Student: The target is a DUF7878 domain-containing protein from Dickeya: MKYISCVQKIKIEYSGLSFGSATTGPQLLSEVEGILIVRFDDEVFLSEDGILLLELAKDLSNWLKIGGDFAYYSMDYEDGPILSFKEAGGFWEVRSSWSEYACNGIDMLAIVNGVESFISSLAFDLKLKNIDVSLSIL

The starting nanobody, numbered sequentially like the target, is: ELQLVESGGGLVQAGGSLTVSCAASGFTFSNYAMHWSRQAPGKERELVATIYFIGSTDYADTVKGRFTISRDNAKNTLYLQMNSLKPEDTAMYYCARNKDNSLTDFYWGQGTQVTVSG

Predicted starting complex, target first:
Amino acid sequence: MKYISCVQKIKIEYSGLSFGSATTGPQLLSEVEGILIVRFDDEVFLSEDGILLLELAKDLSNWLKIGGDFAYYSMDYEDGPILSFKEAGGFWEVRSSWSEYACNGIDMLAIVNGVESFISSLAFDLKLKNIDVSLSIL
Amino acid sequence: ELQLVESGGGLVQAGGSLTVSCAASGFTFSNYAMHWSRQAPGKERELVATIYFIGSTDYADTVKGRFTISRDNAKNTLYLQMNSLKPEDTAMYYCARNKDNSLTDFYWGQGTQVTVSG
Repeated sequence: MKYISCVQKIKIEYSGLSFGSATTGPQLLSEVEGILIVRFDDEVFLSEDGILLLELAKDLSNWLKIGGDFAYYSMDYEDGPILSFKEAGGFWEVRSSWSEYACNGIDMLAIVNGVESFISSLAFDLKLKNIDVSLSIL
Repeated sequence: ELQLVESGGGLVQAGGSLTVSCAASGFTFSNYAMHWSRQAPGKERELVATIYFIGSTDYADTVKGRFTISRDNAKNTLYLQMNSLKPEDTAMYYCARNKDNSLTDFYWGQGTQVTVSG
């Protein structure tokens, strides 16, 4: 396990959005996919195709409400967590079971900002495609 | 071990005010949303107020404008200030924290009784 001394920023980004036939409802969670890209500052920590981005966004939205440790397991994959946040002593670790790297010592606000940016960007892109996430996700 | 201990309940006249408190231990208090719920005799438990870990708040319609949830993270203490109390506010008041990754499952305290006489 290799640790990056994360200092300032986590970015949760995506590309290559793909869709199924649903435009509302829980089936969207299994149909909205893309490439998940997570960066510690400018360095890529995780880049994975075939990620259920809306499922991830739902779990992250719940985390923004209730707090605590976070662990995302996808319905499409048996292994995980794909992304996790764990607190120890007022500092946070960001990890993935699919990466040899972890961020250690990051501030909670940096994680919150990255999460909020990801959710906002995805919701905006989905709205442009006439997909209503407010009833099923938020 | 996680503990939530409510205090400050009692008998109060209608129109009066009361503050209940919840002492939390066994987890990093500031990292979690916290809630007040209540249960009157013969009724289902009702979520009354929430304070999210990012600081925003939410209230049941039946208490909006009368009740204020707040927290002191340095003291690991949750508060509910109840003003303009009504007999229908009579209930056992419970402090709650979400279980990890769940919007609907909670750890509960033992409760503190608030009785409002008319």

All structures and binding effects here are predicted, not measured.

In the first trial, is binder Y32→G favourable for binding? The tyrosine rests against target G67 and G68.

Tutor: No, it is predicted to be unfavourable, and no reliable pose emerges. Those loop glycines leave backbone exposed, which a flat ring probably covers well. The starting design remains the parent, the best so far.

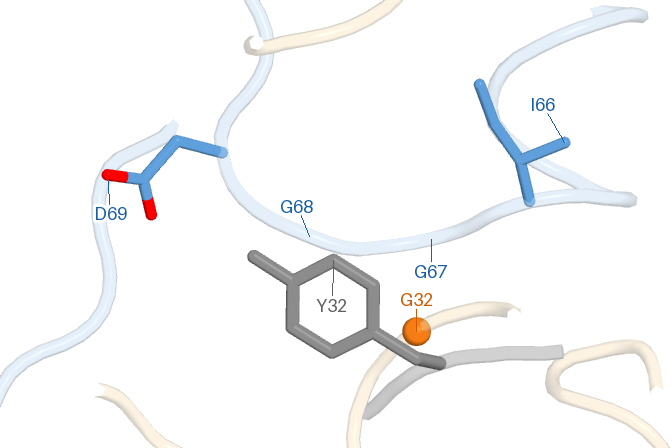
Y32→G beside target I66 to D69, with the old side chain gray, the new residue orange and target residues blue. Dashes in these pictures mark polar contacts in a single prediction; the text follows the consensus of the predictions, so the two can differ.

Student: Binder S102 only grazes target I66. Does S102→L reduce affinity?

Tutor: Yes, predicted affinity falls sharply, so serine stays. The binder has no dependable placement; perhaps leucine crowds this spot or disturbs CDR3.

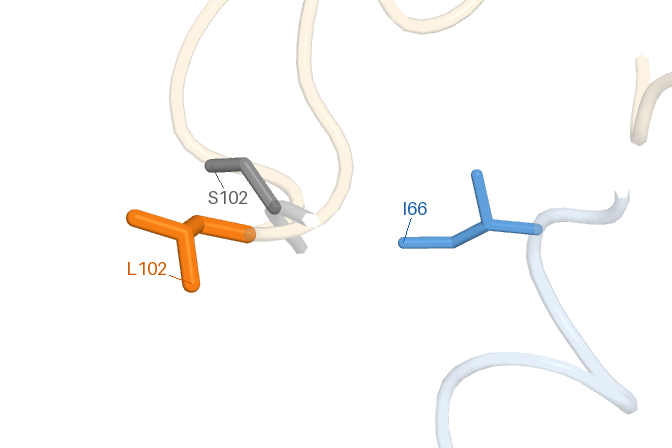
S102→L beside target I66.

Student: Binder S30 makes no lasting contact, while Y52 lies against target K65. Is complex formation favoured or disfavoured by S30→G + Y52→D?

Tutor: Favoured in the model, and this becomes the parent. G30 makes no steady contact either, and D52 just brushes target L64 and K65. Binder L103 gains target I66, while binder T28 loses its hydrogen bond to target E87. Aspartate may suit the lysine's positive charge, but this trial cannot separate the two mutations.

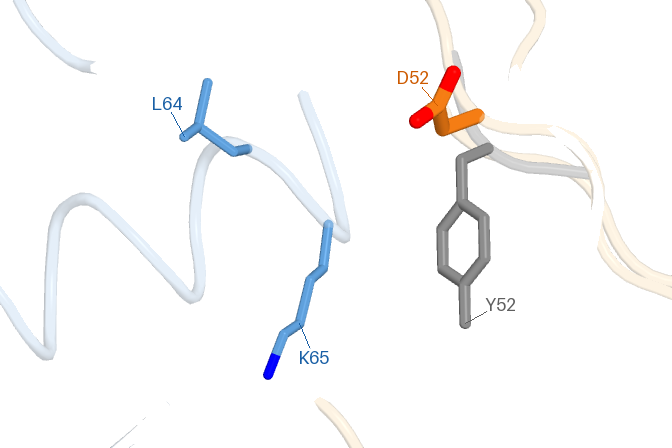
Y52→D beside target L64 and K65.

Student: Binder T28 now skims target E87, as S102 does target I66. Does T28→Y + S102→R improve binding, or is it a liability?

Tutor: It's a predicted liability and is dropped. Y28 settles against target E87 and G89, and R102 still hardly reaches I66. Binder F53 loses target W63, and binder L103 loses I66, so new contact at the edge may come at the expense of hydrophobic packing.

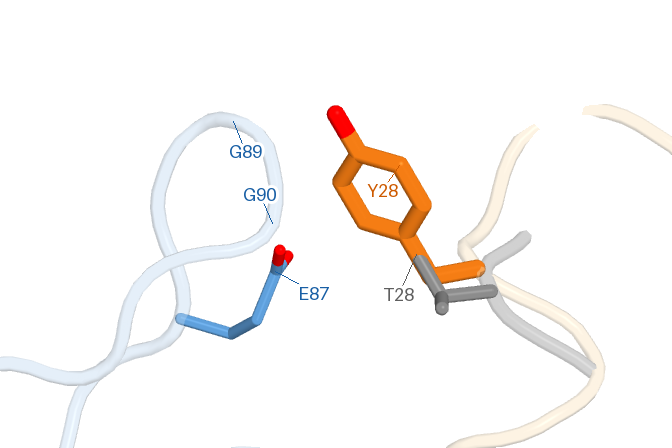
T28→Y beside target E87, G89 and G90.

Student: Binder N98 sits against target I66. How does N98→R affect affinity?

Tutor: There is no discernible computed effect, so the parent stands. Arginine keeps that contact, plausibly through its hydrocarbon stem. Binder I54 gains target V112, while binder N31 loses target M108.

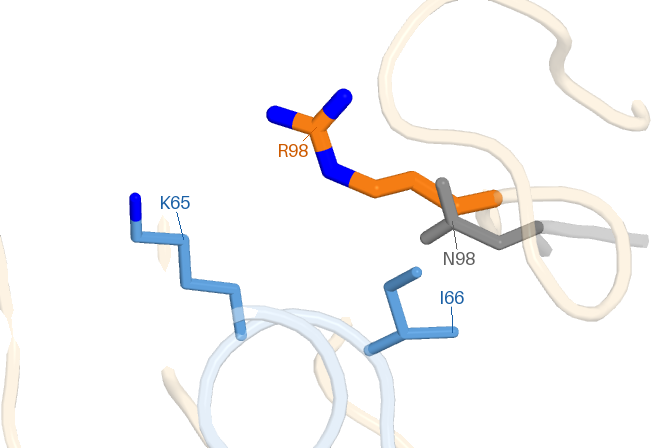
N98→R beside target K65 and I66.

Student: Binder F53 nestles among target W63, L64, I66, G67, M108 and V112, and binder L103 touches target N62, K65 and I66. Is F53→Y + L103→N favourable?

Tutor: No, it is predicted to be strongly unfavourable, with no trustworthy pose, and is discarded. Both mutations bring polar groups to largely nonpolar contacts, where shedding water is probably costly. Either could be responsible.

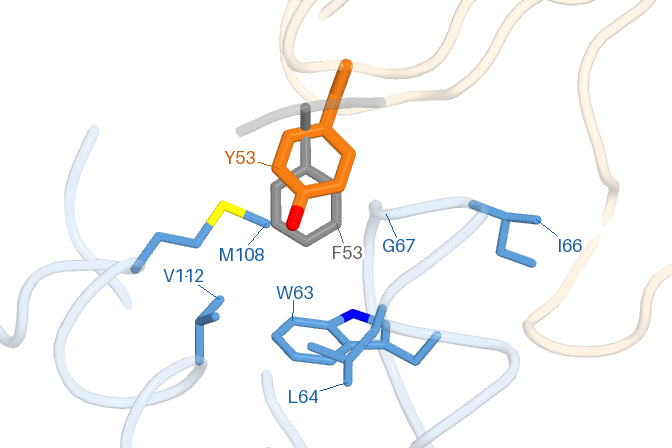
F53→Y among target W63, L64, I66, G67, M108 and V112.

Student: Does N98→H + L103→E reduce affinity? Both original binder residues touch target I66, and the leucine also meets target N62 and K65.

Tutor: No, modelled affinity stays about level, and the parent is kept. H98 holds I66, E103 retains only N62, and binder N31 gains a hydrogen bond to target E87. Gains and losses may cancel.

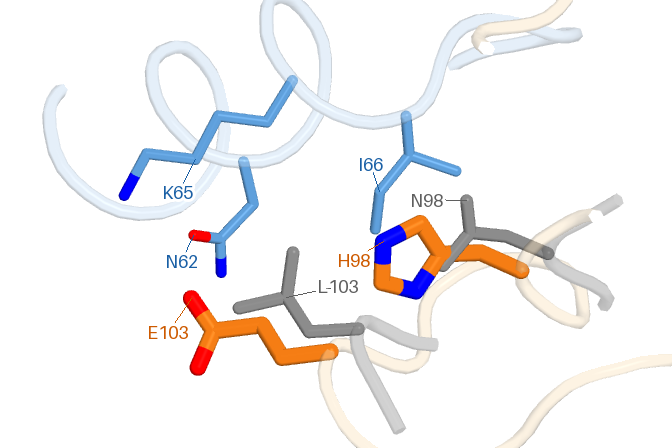
N98→H + L103→E beside target N62, K65 and I66.

Student: Binder N31 shares a backbone hydrogen bond with target G68 and leans on target W92 and M108. Is complex formation favoured by N31→S?

Tutor: It is predicted to be essentially unaffected, so N31 stays. Serine keeps W92 and the backbone bond, which needs no particular side chain. Contact with M108 goes, as do binder F53's with target W63 and binder L103's with target I66. Binder T28 bonds to target E87 again, perhaps compensating, while binder D100 nears the like-charged target D69.

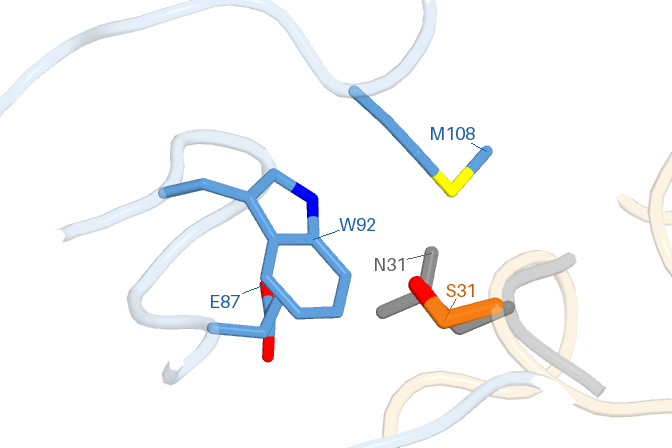
N31→S beside target E87, W92 and M108.

Student: Binder F53 occupies the hydrophobic patch around target L64 and M108, and L103 spans target N62, K65 and I66. Does F53→L + L103→N help, or is it a liability?

Tutor: It's a severe liability in the prediction, gives no credible pose and is dropped. Leucine may fill the patch poorly, but both pairs tried at these positions share L103→N, which could explain both losses.

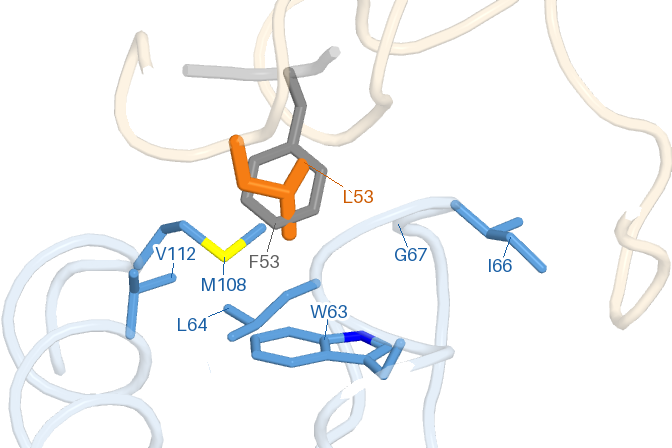
F53→L among target W63, L64, I66, G67, M108 and V112.

Student: Binder I54 has only glancing contact with target E116. What does I54→S do to affinity?

Tutor: Predicted affinity increases, making this the parent. S54 has no steady partner. Binder T28 touches and hydrogen-bonds to target E87, binder D100 approaches target D69, and binder F53 and L103 lose target W63 and I66, respectively. The same shifts accompany the neutral N31→S, so they explain little. A small polar residue may simply suit an exposed spot near glutamate.

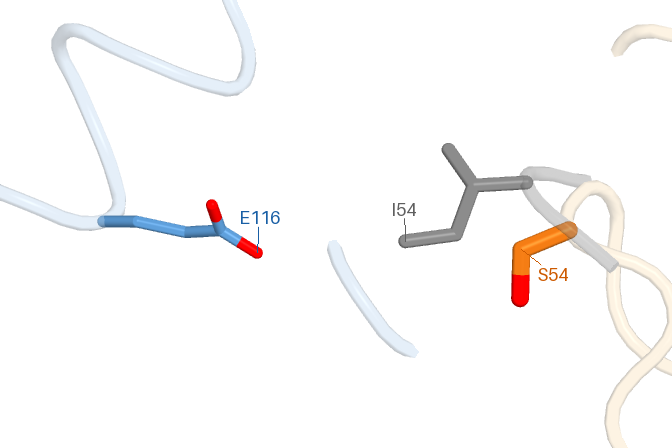
I54→S beside target E116.

Student: Binder N98 still rests on target I66. Is N98→H alone favourable?

Tutor: No, it is computed to be strongly unfavourable and is not kept. Histidine still touches I66, while binder D100 parts from target D69. These contacts don't explain the drop. The earlier neutral result includes E103 and I54 in the binder, so context seems to matter.

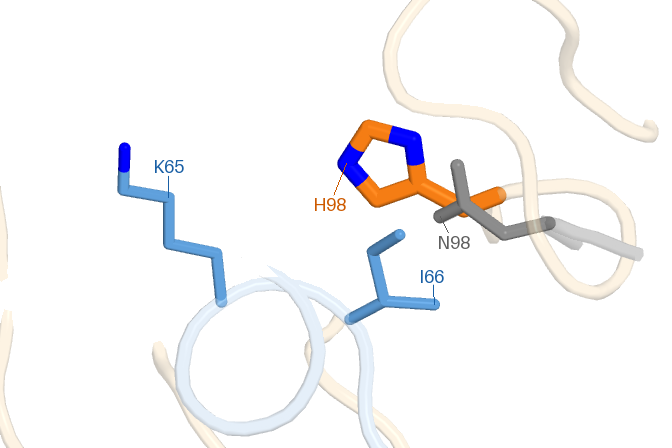
N98→H beside target K65 and I66.

Student: Binder D52 lightly brushes target K65. Does D52→Y reduce affinity?

Tutor: Yes, it lowers expected affinity, and the parent stands. Tyrosine makes fuller contact with K65 but gives up the negative charge, which may be worth more beside a lysine.

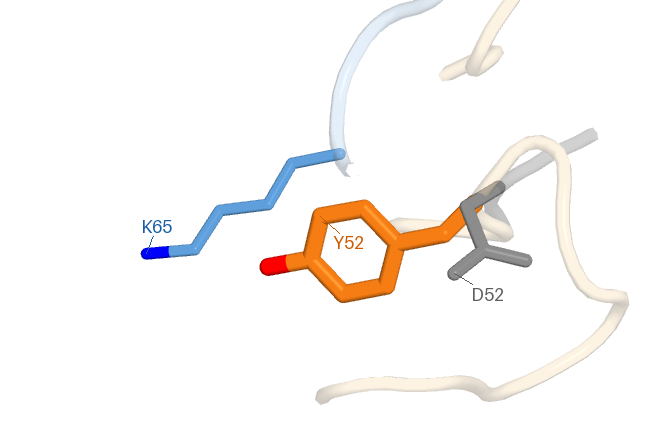
D52→Y beside target K65.

Student: Binder Y32 covers target G67 and G68, while binder A33 touches target I66 and hydrogen-bonds to it, backbone to backbone. Is complex formation favoured or disfavoured by Y32→S + A33→Y?

Tutor: Heavily disfavoured in the model, so neither is kept. No reliable pose is found. Removing the ring may uncover the loop, and bulk at 33 may push the bonded backbones apart.

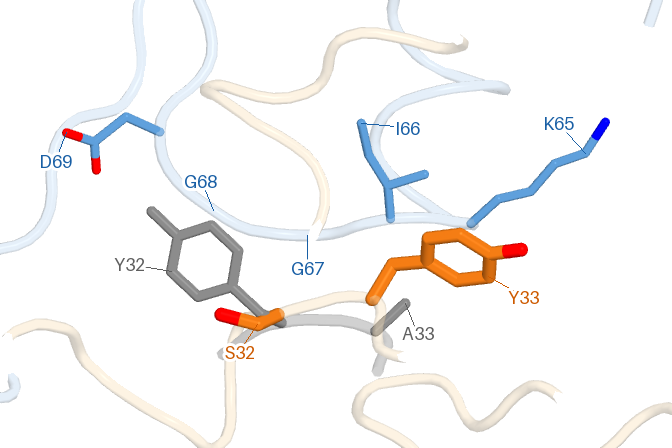
Y32→S + A33→Y, laid onto the parent's pose, beside target K65 to D69.

Student: Binder N101 hydrogen-bonds to the backbone of target A71, and Y32 lies over the target's glycine pair. Does Y32→Q + N101→I improve binding?

Tutor: No, it's a major predicted liability, leaves the pose uncertain and is discarded. Isoleucine's side chain cannot hydrogen-bond, and every variant lacking the ring at 32 fares worse, so both mutations may contribute.

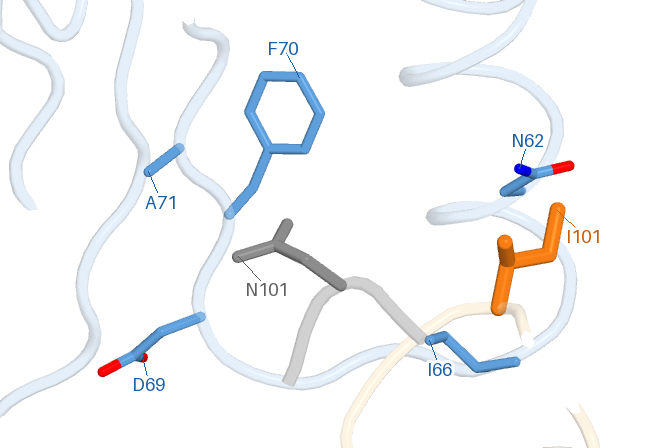
N101→I, laid onto the parent's pose, beside target N62, I66, D69, F70 and A71.

Student: How does N98→S affect affinity, given that binder asparagine's contact with target I66?

Tutor: Computed affinity decreases greatly, so asparagine stays. Serine scarcely reaches I66, although binder L103 regains it. Lost reach may matter, but histidine's result shows that touching I66 is not sufficient.

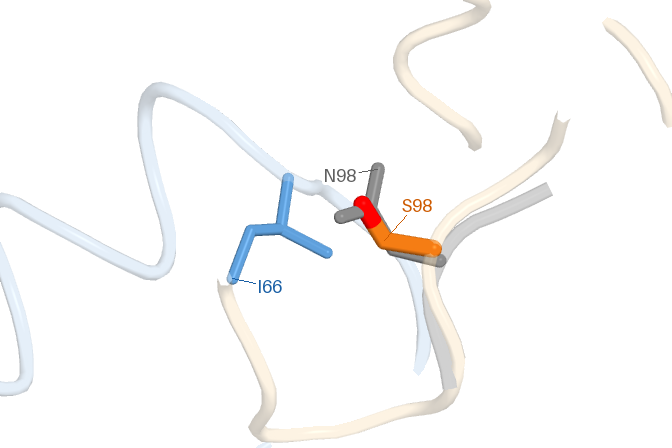
N98→S beside target I66.

Student: Binder D52 grazes target K65, and binder F53 contacts target L64, G67, M108 and V112. Is D52→Y + F53→M favourable?

Tutor: Yes, it is predicted to be favourable, and both are kept. Y52 lies against K65, M53 meets target W63, G67 and M108, and binder L103 regains target I66. Binder T28 leaves target E87, and binder D100 moves away from the like charge of target D69. Since D52→Y alone hurts this parent, methionine appears to supply the gain, perhaps because its flexible chain fits between the helical residues better than a rigid ring.

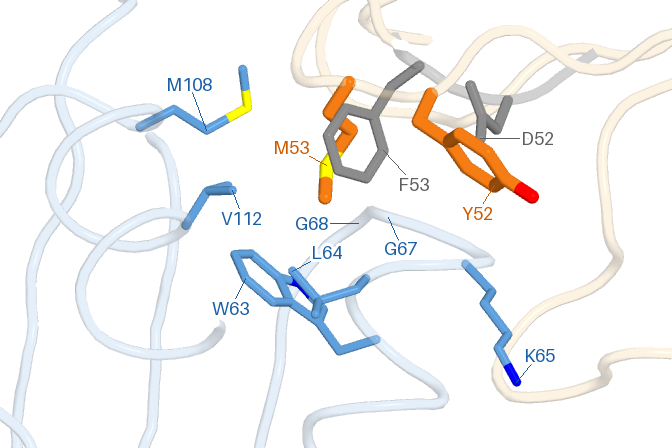
D52→Y + F53→M among target W63, L64, K65, G67, G68, M108 and V112.

Student: Which design ranks best overall?

Tutor: That one, which differs from the start by S30→G + F53→M + I54→S. It ranks far above the start in predicted binding, with a confidently modelled interface: ELQLVESGGGLVQAGGSLTVSCAASGFTFGNYAMHWSRQAPGKERELVATIYMSGSTDYADTVKGRFTISRDNAKNTLYLQMNSLKPEDTAMYYCARNKDNSLTDFYWGQGTQVTVSG

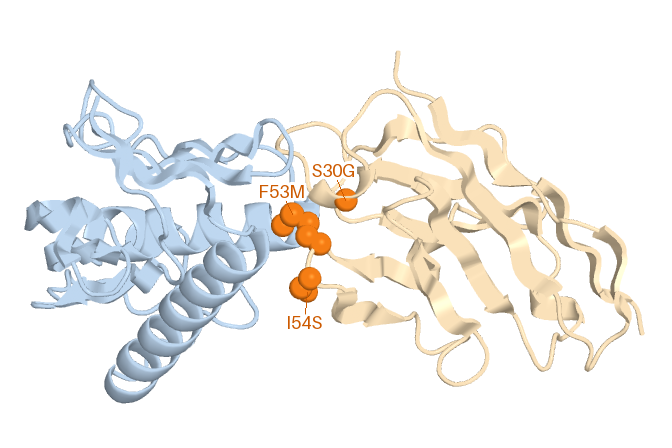
The final complex, with the target pale blue, the binder pale orange and side chains that differ from the start as orange spheres.

Student: What does this target want from a binder?

Tutor: The predictions favour a close fit along target N62 to G68, where a helix runs into a loop. Binder N31 and A33 supply backbone hydrogen bonds, with serine tolerated at 31 and a small residue probably needed at 33. An aromatic ring at 32 covers the glycines. Position 53 suits a hydrophobic side chain, with methionine faring best, against target W63 and M108. Asparagine at 98 and leucine at 103 flank target I66.

At the edges, the predictions prefer serine to isoleucine at binder 54. Aspartate beats tyrosine at 52 alongside F53, though it is untested with M53. They argue against removing the ring at 32, placing leucine at 102, or putting serine or histidine alone at 98. Bulk at 33, isoleucine at 101 and asparagine at 103 are suspect too, though each appears only in paired mutations.